# Mutating a nanobody against a cyanobacterial peptidylprolyl isomerase

The target is a peptidylprolyl isomerase from Cyanophyceae, possibly a single domain of a larger protein. The site combines short helices and loops with neighbouring strands, offering both exposed backbone and hydrophobic side chains. Every structure and binding effect here comes from computation, not measurement.

Target: MLGLNPYYKRHFDKVIYSLIRIENRGTANELFFRITEGEQSFAELAREYSQGPEADTSGIIGPVELGTITPNFAQLLCTSQVGIVQAPVPFGDSWVIVRVEKFISAQLDDFMRQRLLQENFETWFKQQLNQLSPEEKTWMGINTKSVQVQEAA

Starting nanobody: EVQLVESGGGLVEAGGSLRLSCVASGLTLSDYIVAWFRQVPGQEREFVSHISSDGGFTYYADSVKGRFTISRDNAKNAMYLQMNELKPDDTAVYYCAAGDENGLNATDPDNYDFWGQGTQVTVSS

Co-folded model of the target and the binder:
């Protein structure tokens, strides 16, 4: 847990996450098992089964500020381990399956912006893009190593 | 049976202040997230601000940050919007809304099941 009240202090932080929402609990459980067993990807199942608009983006949502998300859903995301799909949980009329892809600190976001202005950001940015697969080129590409640039401030 | 009733709107000069109130009956606001939305005729409802059920978490649209403050008083079953440094672009009908804490997107009007009838705010230049 980062800080004393991470849920309340993180509302300007951003998150990128994957989402499947399904009304039927049994279907949600089946999809969860397919993902954890490696039988099908989260993105594939989100496109085929998710019952919200995120199906059109293979389940990927964000980057969005945590403050735009309801408090209970934000808490679910904030307590999730990055990269680990969570078991289905009821939210509203649906069962949701989530996987946090990345958290982006508001403070770190400012540091990266300043570093890009002070350094040749085109070179750094091209390096990050060259490391991405086509599926990852949406909004994922800043990993924990890129976050460590914060230490130079 | 459920009612949200807004009050406090009116005509004010640019740079002025207004305080909107929303009082609920038929439901216990402490069980809900609550929000303010606003609407200009011919446009969709625009998110203004929301506050968590316990009051510990607030969030504002960029257009109102630093000028508006949302608050709630669960003992009075009410919520409020303090509007300072008002601009002509703030002219709209303001609605209070209450919604499920277990929804997903707090800025989406579809997250909110209960709505007031609105109060007009008009900011003259």
């Amino acid at each position: 847990m980062l800080g004393l009240n991470p849920y309340y202090k993180r509302h300007f932080d951003k998150v990128i996450y994957s989402l499947i929402r399904i009304e039927n609990r049994g279907t949600a459980n089946e999809l969860f098992f397919r993902i954890t067993e490696g039988e099908q990807s989260f993105a594939e199942l989100a496109r085929e089964y998710s019952q919200g608009p995120e199906a059109d983006t293979s389940g990927i949502i964000g980057p969005v500020e945590l403050g735009t998300i309801t408090p209970n859903f934000a808490q679910l995301l904030c307590t999730s381990q990055v990269g680990i799909v969570q078991a289905p949980v009821p939210f509203g009329d649906s069962w949701v399956i989530v996987r946090v892809e990345k958290f982006i600190s508001a403070q770190l976001d400012d540091f990266m912006r300043q570093r890009l202005l002070q350094e040749n950001f085109e070179t750094w940015f091209k390096q990050q893009l060259n490391q991405l697969s086509p599926e990852e080129k949406t909004w994922m590409g800043i990993n924990t190593k890129s976050v460590q640039v914060q230490e130079a401030a | 049976e459920v009612q949200l009733v807004e009050s406090g709107g009116g005509l004010v000069e640019a740079g002025g202040s207004l305080r909107l109130s929303c009082v609920a009956s038929g439901l216990t606001l402490s069980d809900y997230i609550v929000a303010w939305f606003r609407q200009v005729p011919g446009q969709e409802r625009e998110f203004v601000s929301h506050i968590s059920s316990d009051g510990g978490f607030t969030y504002y649209a960029d257009s109102v940050k630093g000028r508006f403050t949302i608050s709630r008083d669960n003992a009075k079953n009410a919520m409020y919007l303090q509007m300072n440094e008002l601009k002509p672009d703030d002219t709209a009908v303001y609605y209070c809304a209450a919604g499920d804490e277990n929804g997903l997107n707090a800025t989406d009007p579809d997250n909110y099941d209960f709505w007031g009838q609105g109060t007009q705010v008009t900011v003259s230049s």

Numbering runs sequentially along each chain, with no antibody scheme, and mutations are always in the nanobody. Initially, its CDR3 hydrogen-bonds to target T68, T70, N72 and G92, its CDR2 lies against target H11, E65 and G67, and CDR1 contacts target P71. Each variant is built on the running best and compared with it.

## 1. G56R + T107S

This pair is predicted to impair binding. In CDR2, G56 only grazes target Y8, and arginine merely brushes target G3, L4 and N5. In CDR3, S107 stays against target T68 and adds a backbone hydrogen bond. Binder D62 moves near target E65, a possible repulsion, but the contacts give no clear cause. The starting design stays.

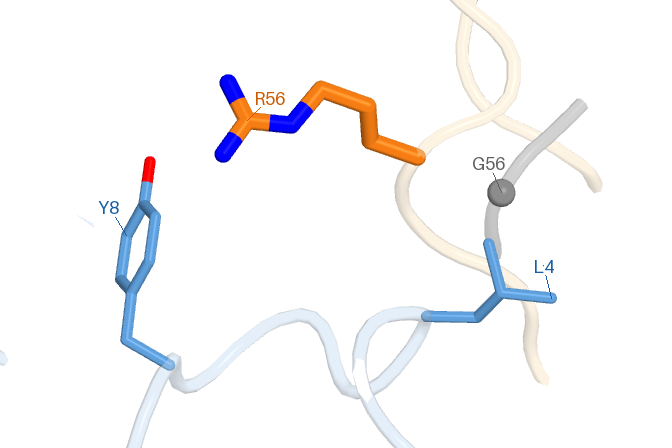
G56R near target L4 and Y8, with the old side chain gray, the new one orange and target residues blue. Each close-up shows one of several predicted models, with close polar atoms joined by dashes; only those that persist from model to model count as bonds in the text.

## 2. F57Q + N102H

The modelled interaction gets much weaker. The CDR2 ring of F57 rests against target Y8, H11 and G67, whereas glutamine hardly reaches H11. Binder I33 also loses target P71. In CDR3, H102 preserves the hydrogen bonds to target N72 and G92, so the missing ring is the likelier culprit. Neither mutation is kept.

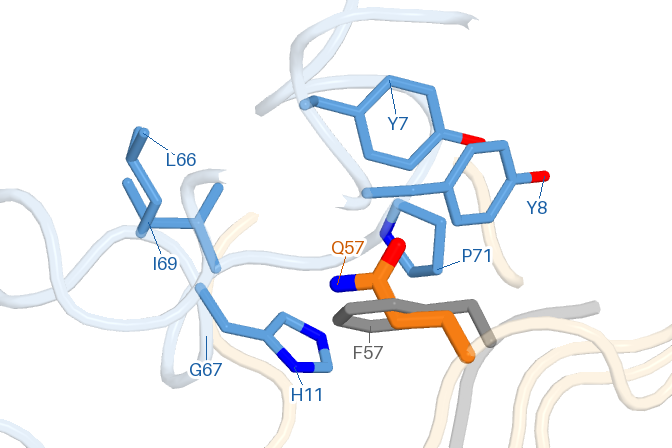
F57Q with target Y8, H11, G67 and P71.

## 3. F57I + G103H

This variant is predicted to bind far worse. Isoleucine is hydrophobic, but it gives up the ring's contacts and only skims target P71. In CDR3, H103 loses the backbone hydrogen bond that glycine makes to target T70, and the nanobody settles differently on the site. Either change could be responsible, and both are dropped.

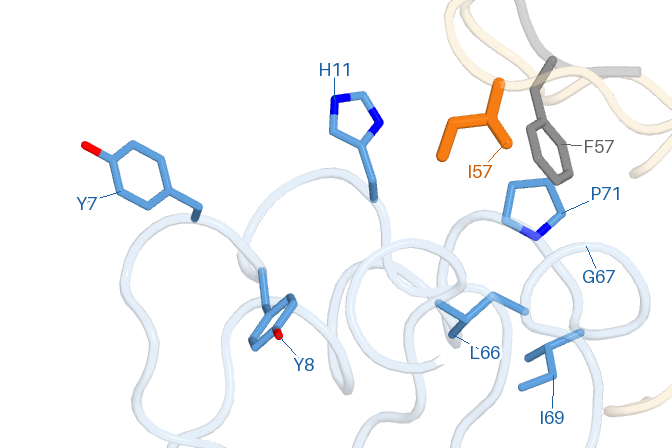
F57I among target Y8, H11, G67 and P71.

## 4. I33L + T58I

These mutations are expected to enhance affinity. L33 in CDR1 contacts target P71 as isoleucine does, and CDR2 position 58 remains at the fringe of target H11. The gains appear in CDR3, where E101 now lies against target P71 and forms a backbone hydrogen bond with target N72.

A subtle reseating of the loops may explain this, though neither mutation can be credited alone. Binder D62 again approaches target E65, so that pairing does not preclude a predicted gain. This becomes the running best.

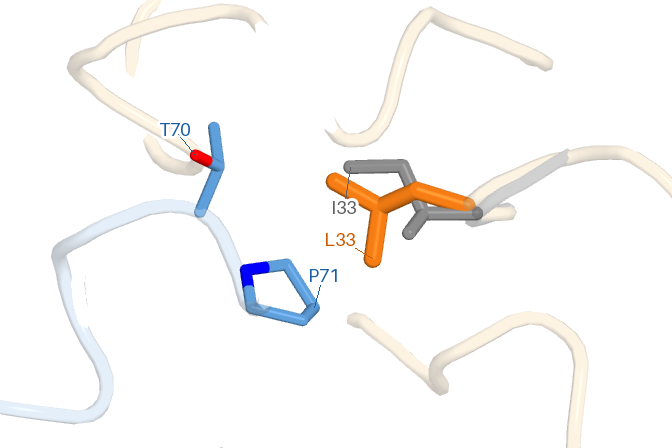
I33L beside target T70 and P71, with the old binder laid onto the new pose.

## 5. G103L + L104F

Here the modelled interaction weakens sharply. L104 in CDR3 sits against target R21, F73 and F91, and phenylalanine extends that reach to L19 and V96. Both mutated positions keep their backbone bonds to target T70, but binder E101 loses its bond to target N72. The added bulk may displace the loop despite covering more hydrophobic surface. The pair is discarded.

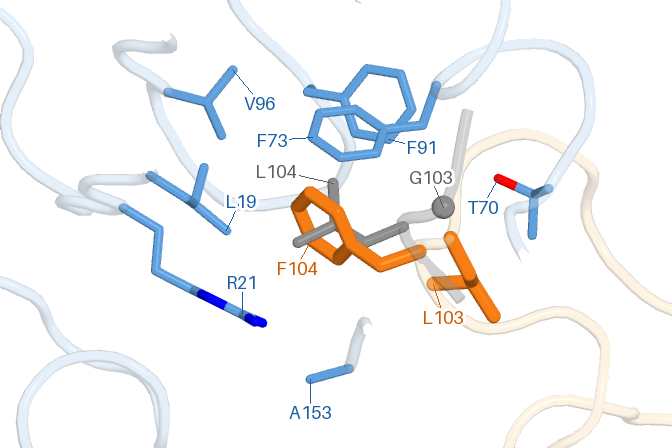
L104F and G103L with target L19, R21, T70, F73, F91 and V96.

## 6. L104N + N105S

A large drop in affinity is expected. Polar N104 retains contact with target F91 but loses R21, F73 and the backbone bond to T70. Binder N102 also lets go of target G92. CDR3 position 105 is marginal to target T68 and T70 either way, which points toward the loss of leucine. Variant 4 remains the running best.

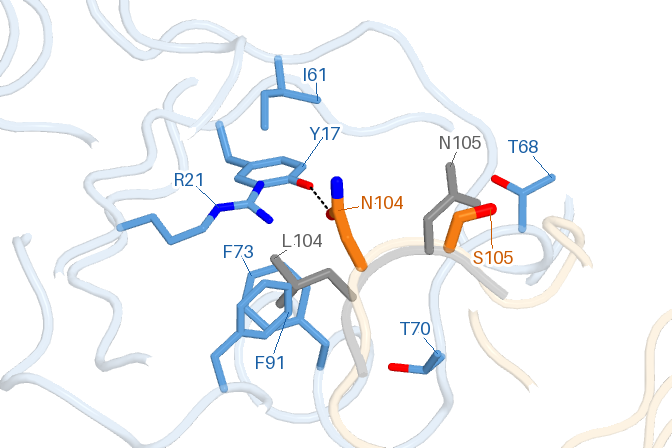
L104N and N105S near target R21, T68, T70, F73 and F91.

## 7. G56S + L104M

The pair is predicted to impair binding severely. S56 makes only glancing contact with target L4 and N5. M104 keeps the backbone bond to target T70 and trades target F91 for L19 and V96. Flexible methionine may fit less snugly than leucine, or position 56 may need glycine, but the contacts hardly explain so large an effect. Both are dropped.

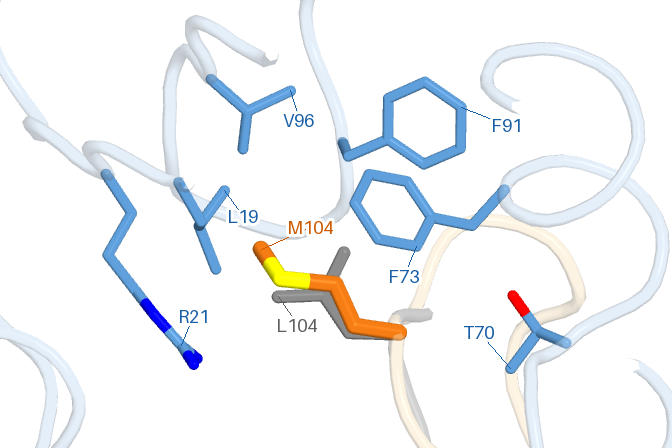
L104M among target L19, R21, F73, F91 and V96.

## 8. D100T + G103T

This CDR3 variant is predicted to bind worse. Position 100 loses a faint contact with target T70, while T103 keeps its backbone bond there. Binder E101 and A106 even gain contacts, with target N72 and I69 respectively. The contacts do not explain the decline, though the loop may need a backbone shape that glycine adopts more easily. Neither is carried forward.

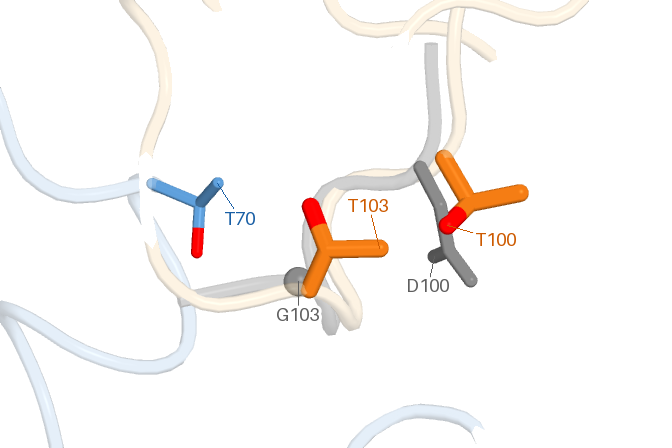
G103T and D100T beside target T70.

## 9. F57S + N102L

These changes are expected to reduce affinity greatly. In the running best, F57 spans target Y7, H11, G67 and P71, and little serine reaches only P71. L102 keeps the backbone bond to target G92 and touches F91, but its side chain cannot hydrogen-bond to target N72. Both losses plausibly matter, and the running best stands.

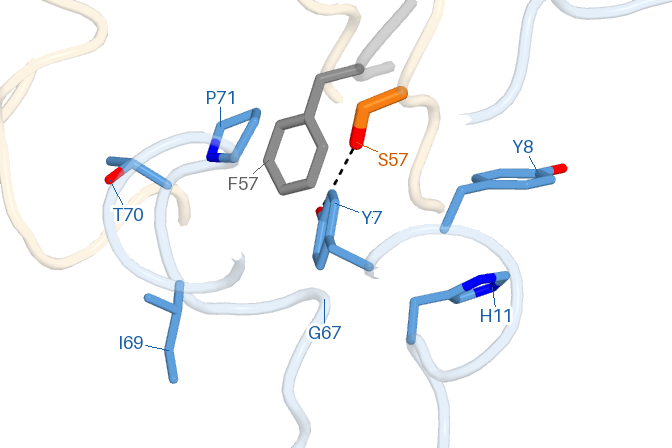
F57S with target Y7, H11, G67 and P71.

## 10. I58L + L104N

The modelled interaction becomes far weaker. L58 is as peripheral to target H11 as isoleucine. N104 now hydrogen-bonds to target Y17 and R21 and touches F73, but loses F91 and the backbone bond to T70. The nanobody repositions, and its N102 separates from the backbone of target G92. New polar bonds apparently cannot replace leucine's fit, and the pair is set aside.

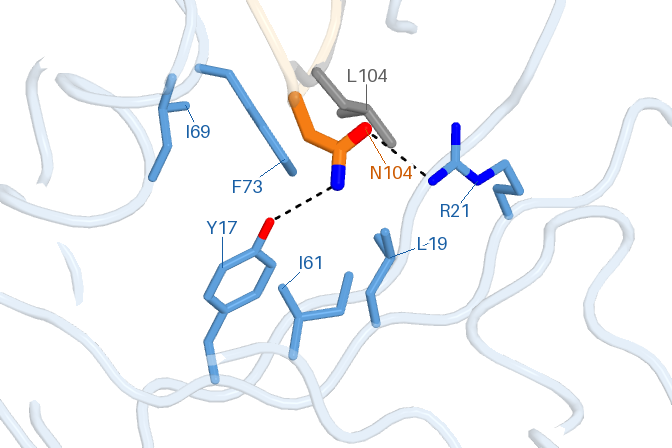
L104N near target Y17, R21 and F73, with the old binder laid onto the new pose.

## 11. S52N + N111S

This variant is predicted to bind much worse. S52 in CDR2 nestles against target P71, whereas the larger asparagine makes only slight contact. CDR3 position 111 loses a weak contact with target T70. Space beside the proline may be tight, although these modest changes do not fully explain the drop. Neither is kept.

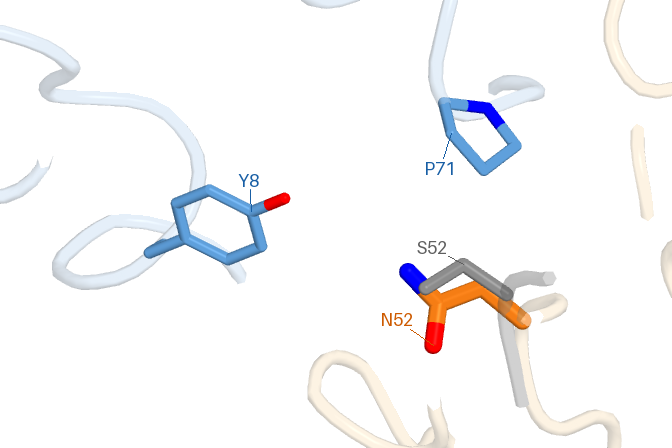
S52N beside target Y8 and P71.

## 12. F57W + N105R

The pair is predicted to improve binding. W57 keeps target H11, G67 and P71, gives up Y7, and adds L66 and A74. It also hydrogen-bonds to the backbone of target I69, something phenylalanine's ring cannot do but an indole NH can.

R105 turns a marginal contact into a hydrogen bond with target T68, and binder T107 gains a backbone bond to the same residue. Either mutation, or both, could drive the gain. This is the new running best.

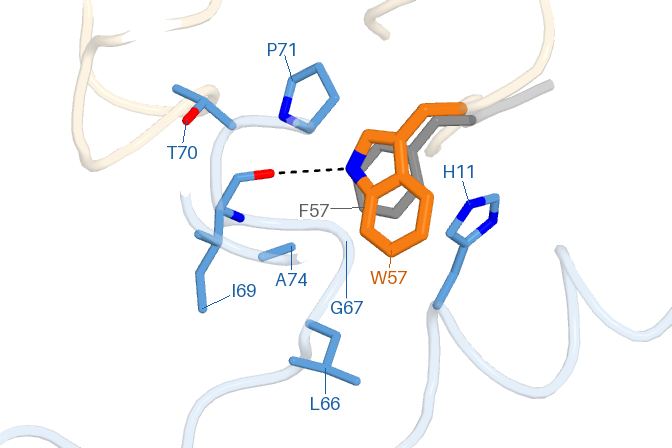
F57W with target H11, L66, G67, I69, P71 and A74.

## 13. T28D + N111T

Predicted binding is essentially unchanged. CDR1 position 28 makes no lasting target contact in either form, and position 111 still just brushes target T70. Binder E101 adds a backbone hydrogen bond to target N72 without evident benefit. This tolerance hints that S52N is the main problem in variant 11, though serine and threonine may behave differently at 111. Variant 12 stays.

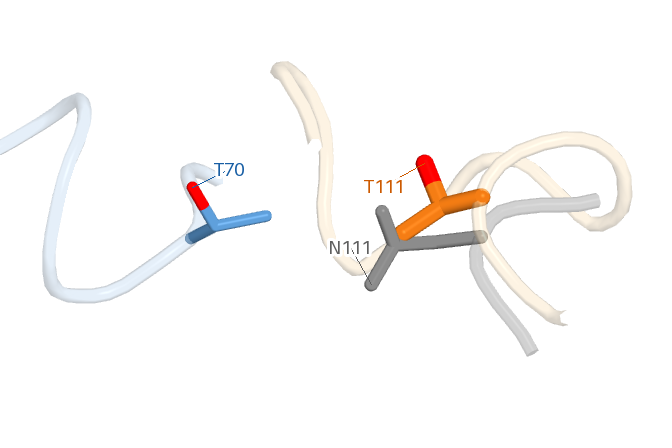
N111T beside target T70.

## 14. L33F + L104R

A steep loss of affinity is expected. F33 still meets target P71. R104 keeps target F73 and T70 but loses F91 and places a positive charge beside target R21. Backbone bonds from binder E101, N102 and T107 to target N72, G92 and T68 disappear. Repulsion may unseat CDR3, though the bulkier F33 could contribute. Both are dropped.

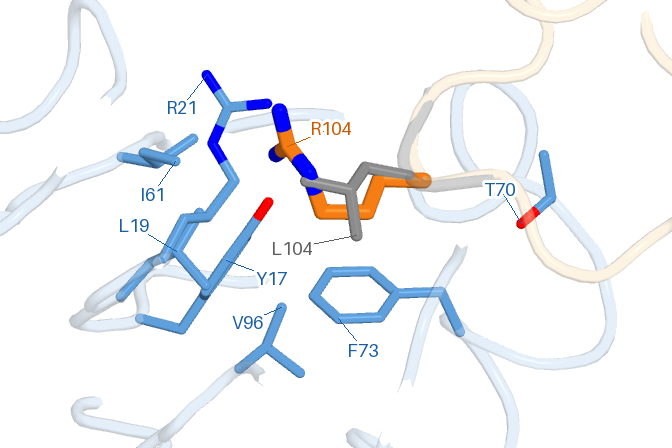
L104R among target L19, R21, T70 and F73.

## 15. H50Y + L104N

The modelled interaction gets much weaker. In CDR2, Y50 preserves histidine's hydrogen bond to the backbone of target G67 and presses against that residue. Binder W57 meanwhile loses target L66, G67 and its bond to I69, suggesting that tyrosine crowds it. N104 gives up target F73 and its backbone bond to T70, and scarcely reaches F91. The pair is not kept.

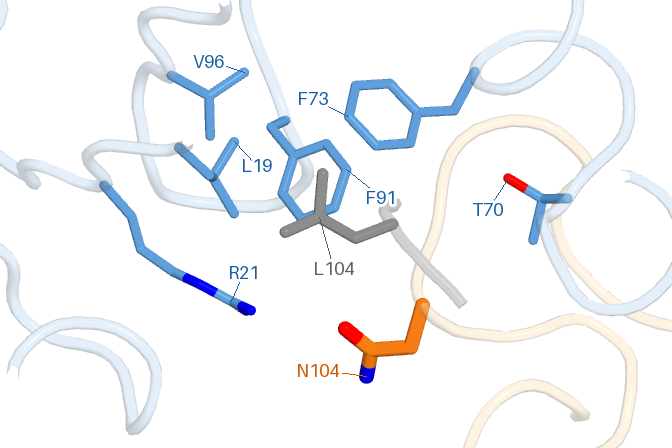
L104N with target R21, T70, F73 and F91.

## What this target wants from a binder

The best design is variant 12, carrying I33L + F57W + T58I + N105R. It is predicted to bind better than the start, with a confidently modelled interface.

Final nanobody: EVQLVESGGGLVEAGGSLRLSCVASGLTLSDYLVAWFRQVPGQEREFVSHISSDGGWIYYADSVKGRFTISRDNAKNAMYLQMNELKPDDTAVYYCAAGDENGLRATDPDNYDFWGQGTQVTVSS

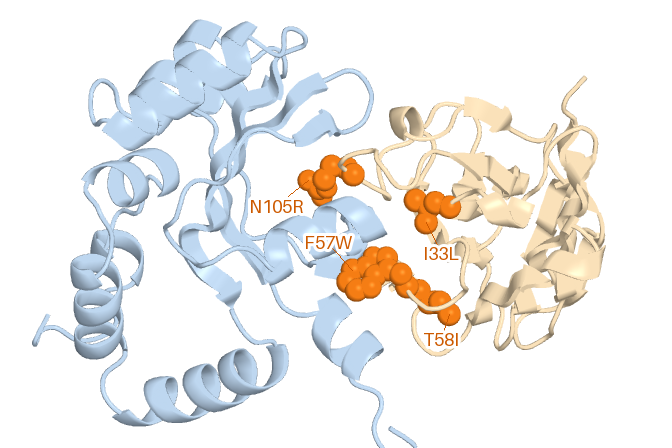
The final complex, with the target pale blue, the binder pale orange and side chains that differ from the start as orange spheres.

The predictions favor a large aromatic at binder position 57, ideally tryptophan, which covers target H11, L66, G67, P71 and A74 and bonds to I69. Around it, they favor retaining H50 for target G67, small S52 and aliphatic L33 for target P71, and Y59 and framework K65 for target E65.

In CDR3, they favor a backbone from 101 to 107 that hydrogen-bonds to target T68, T70, N72 and G92. The preferred side chains are asparagine at 102 for target N72, glycine at 103, leucine at 104 against target F73 and F91, and arginine at 105 for target T68.

Since all mutations come in pairs, these preferences are inferences. The predictions argue against removing the ring at 57, adding bulk at 50 or 52, and replacing G56, G103 or L104, whether that leucine gives way to a polar, charged or other hydrophobic residue.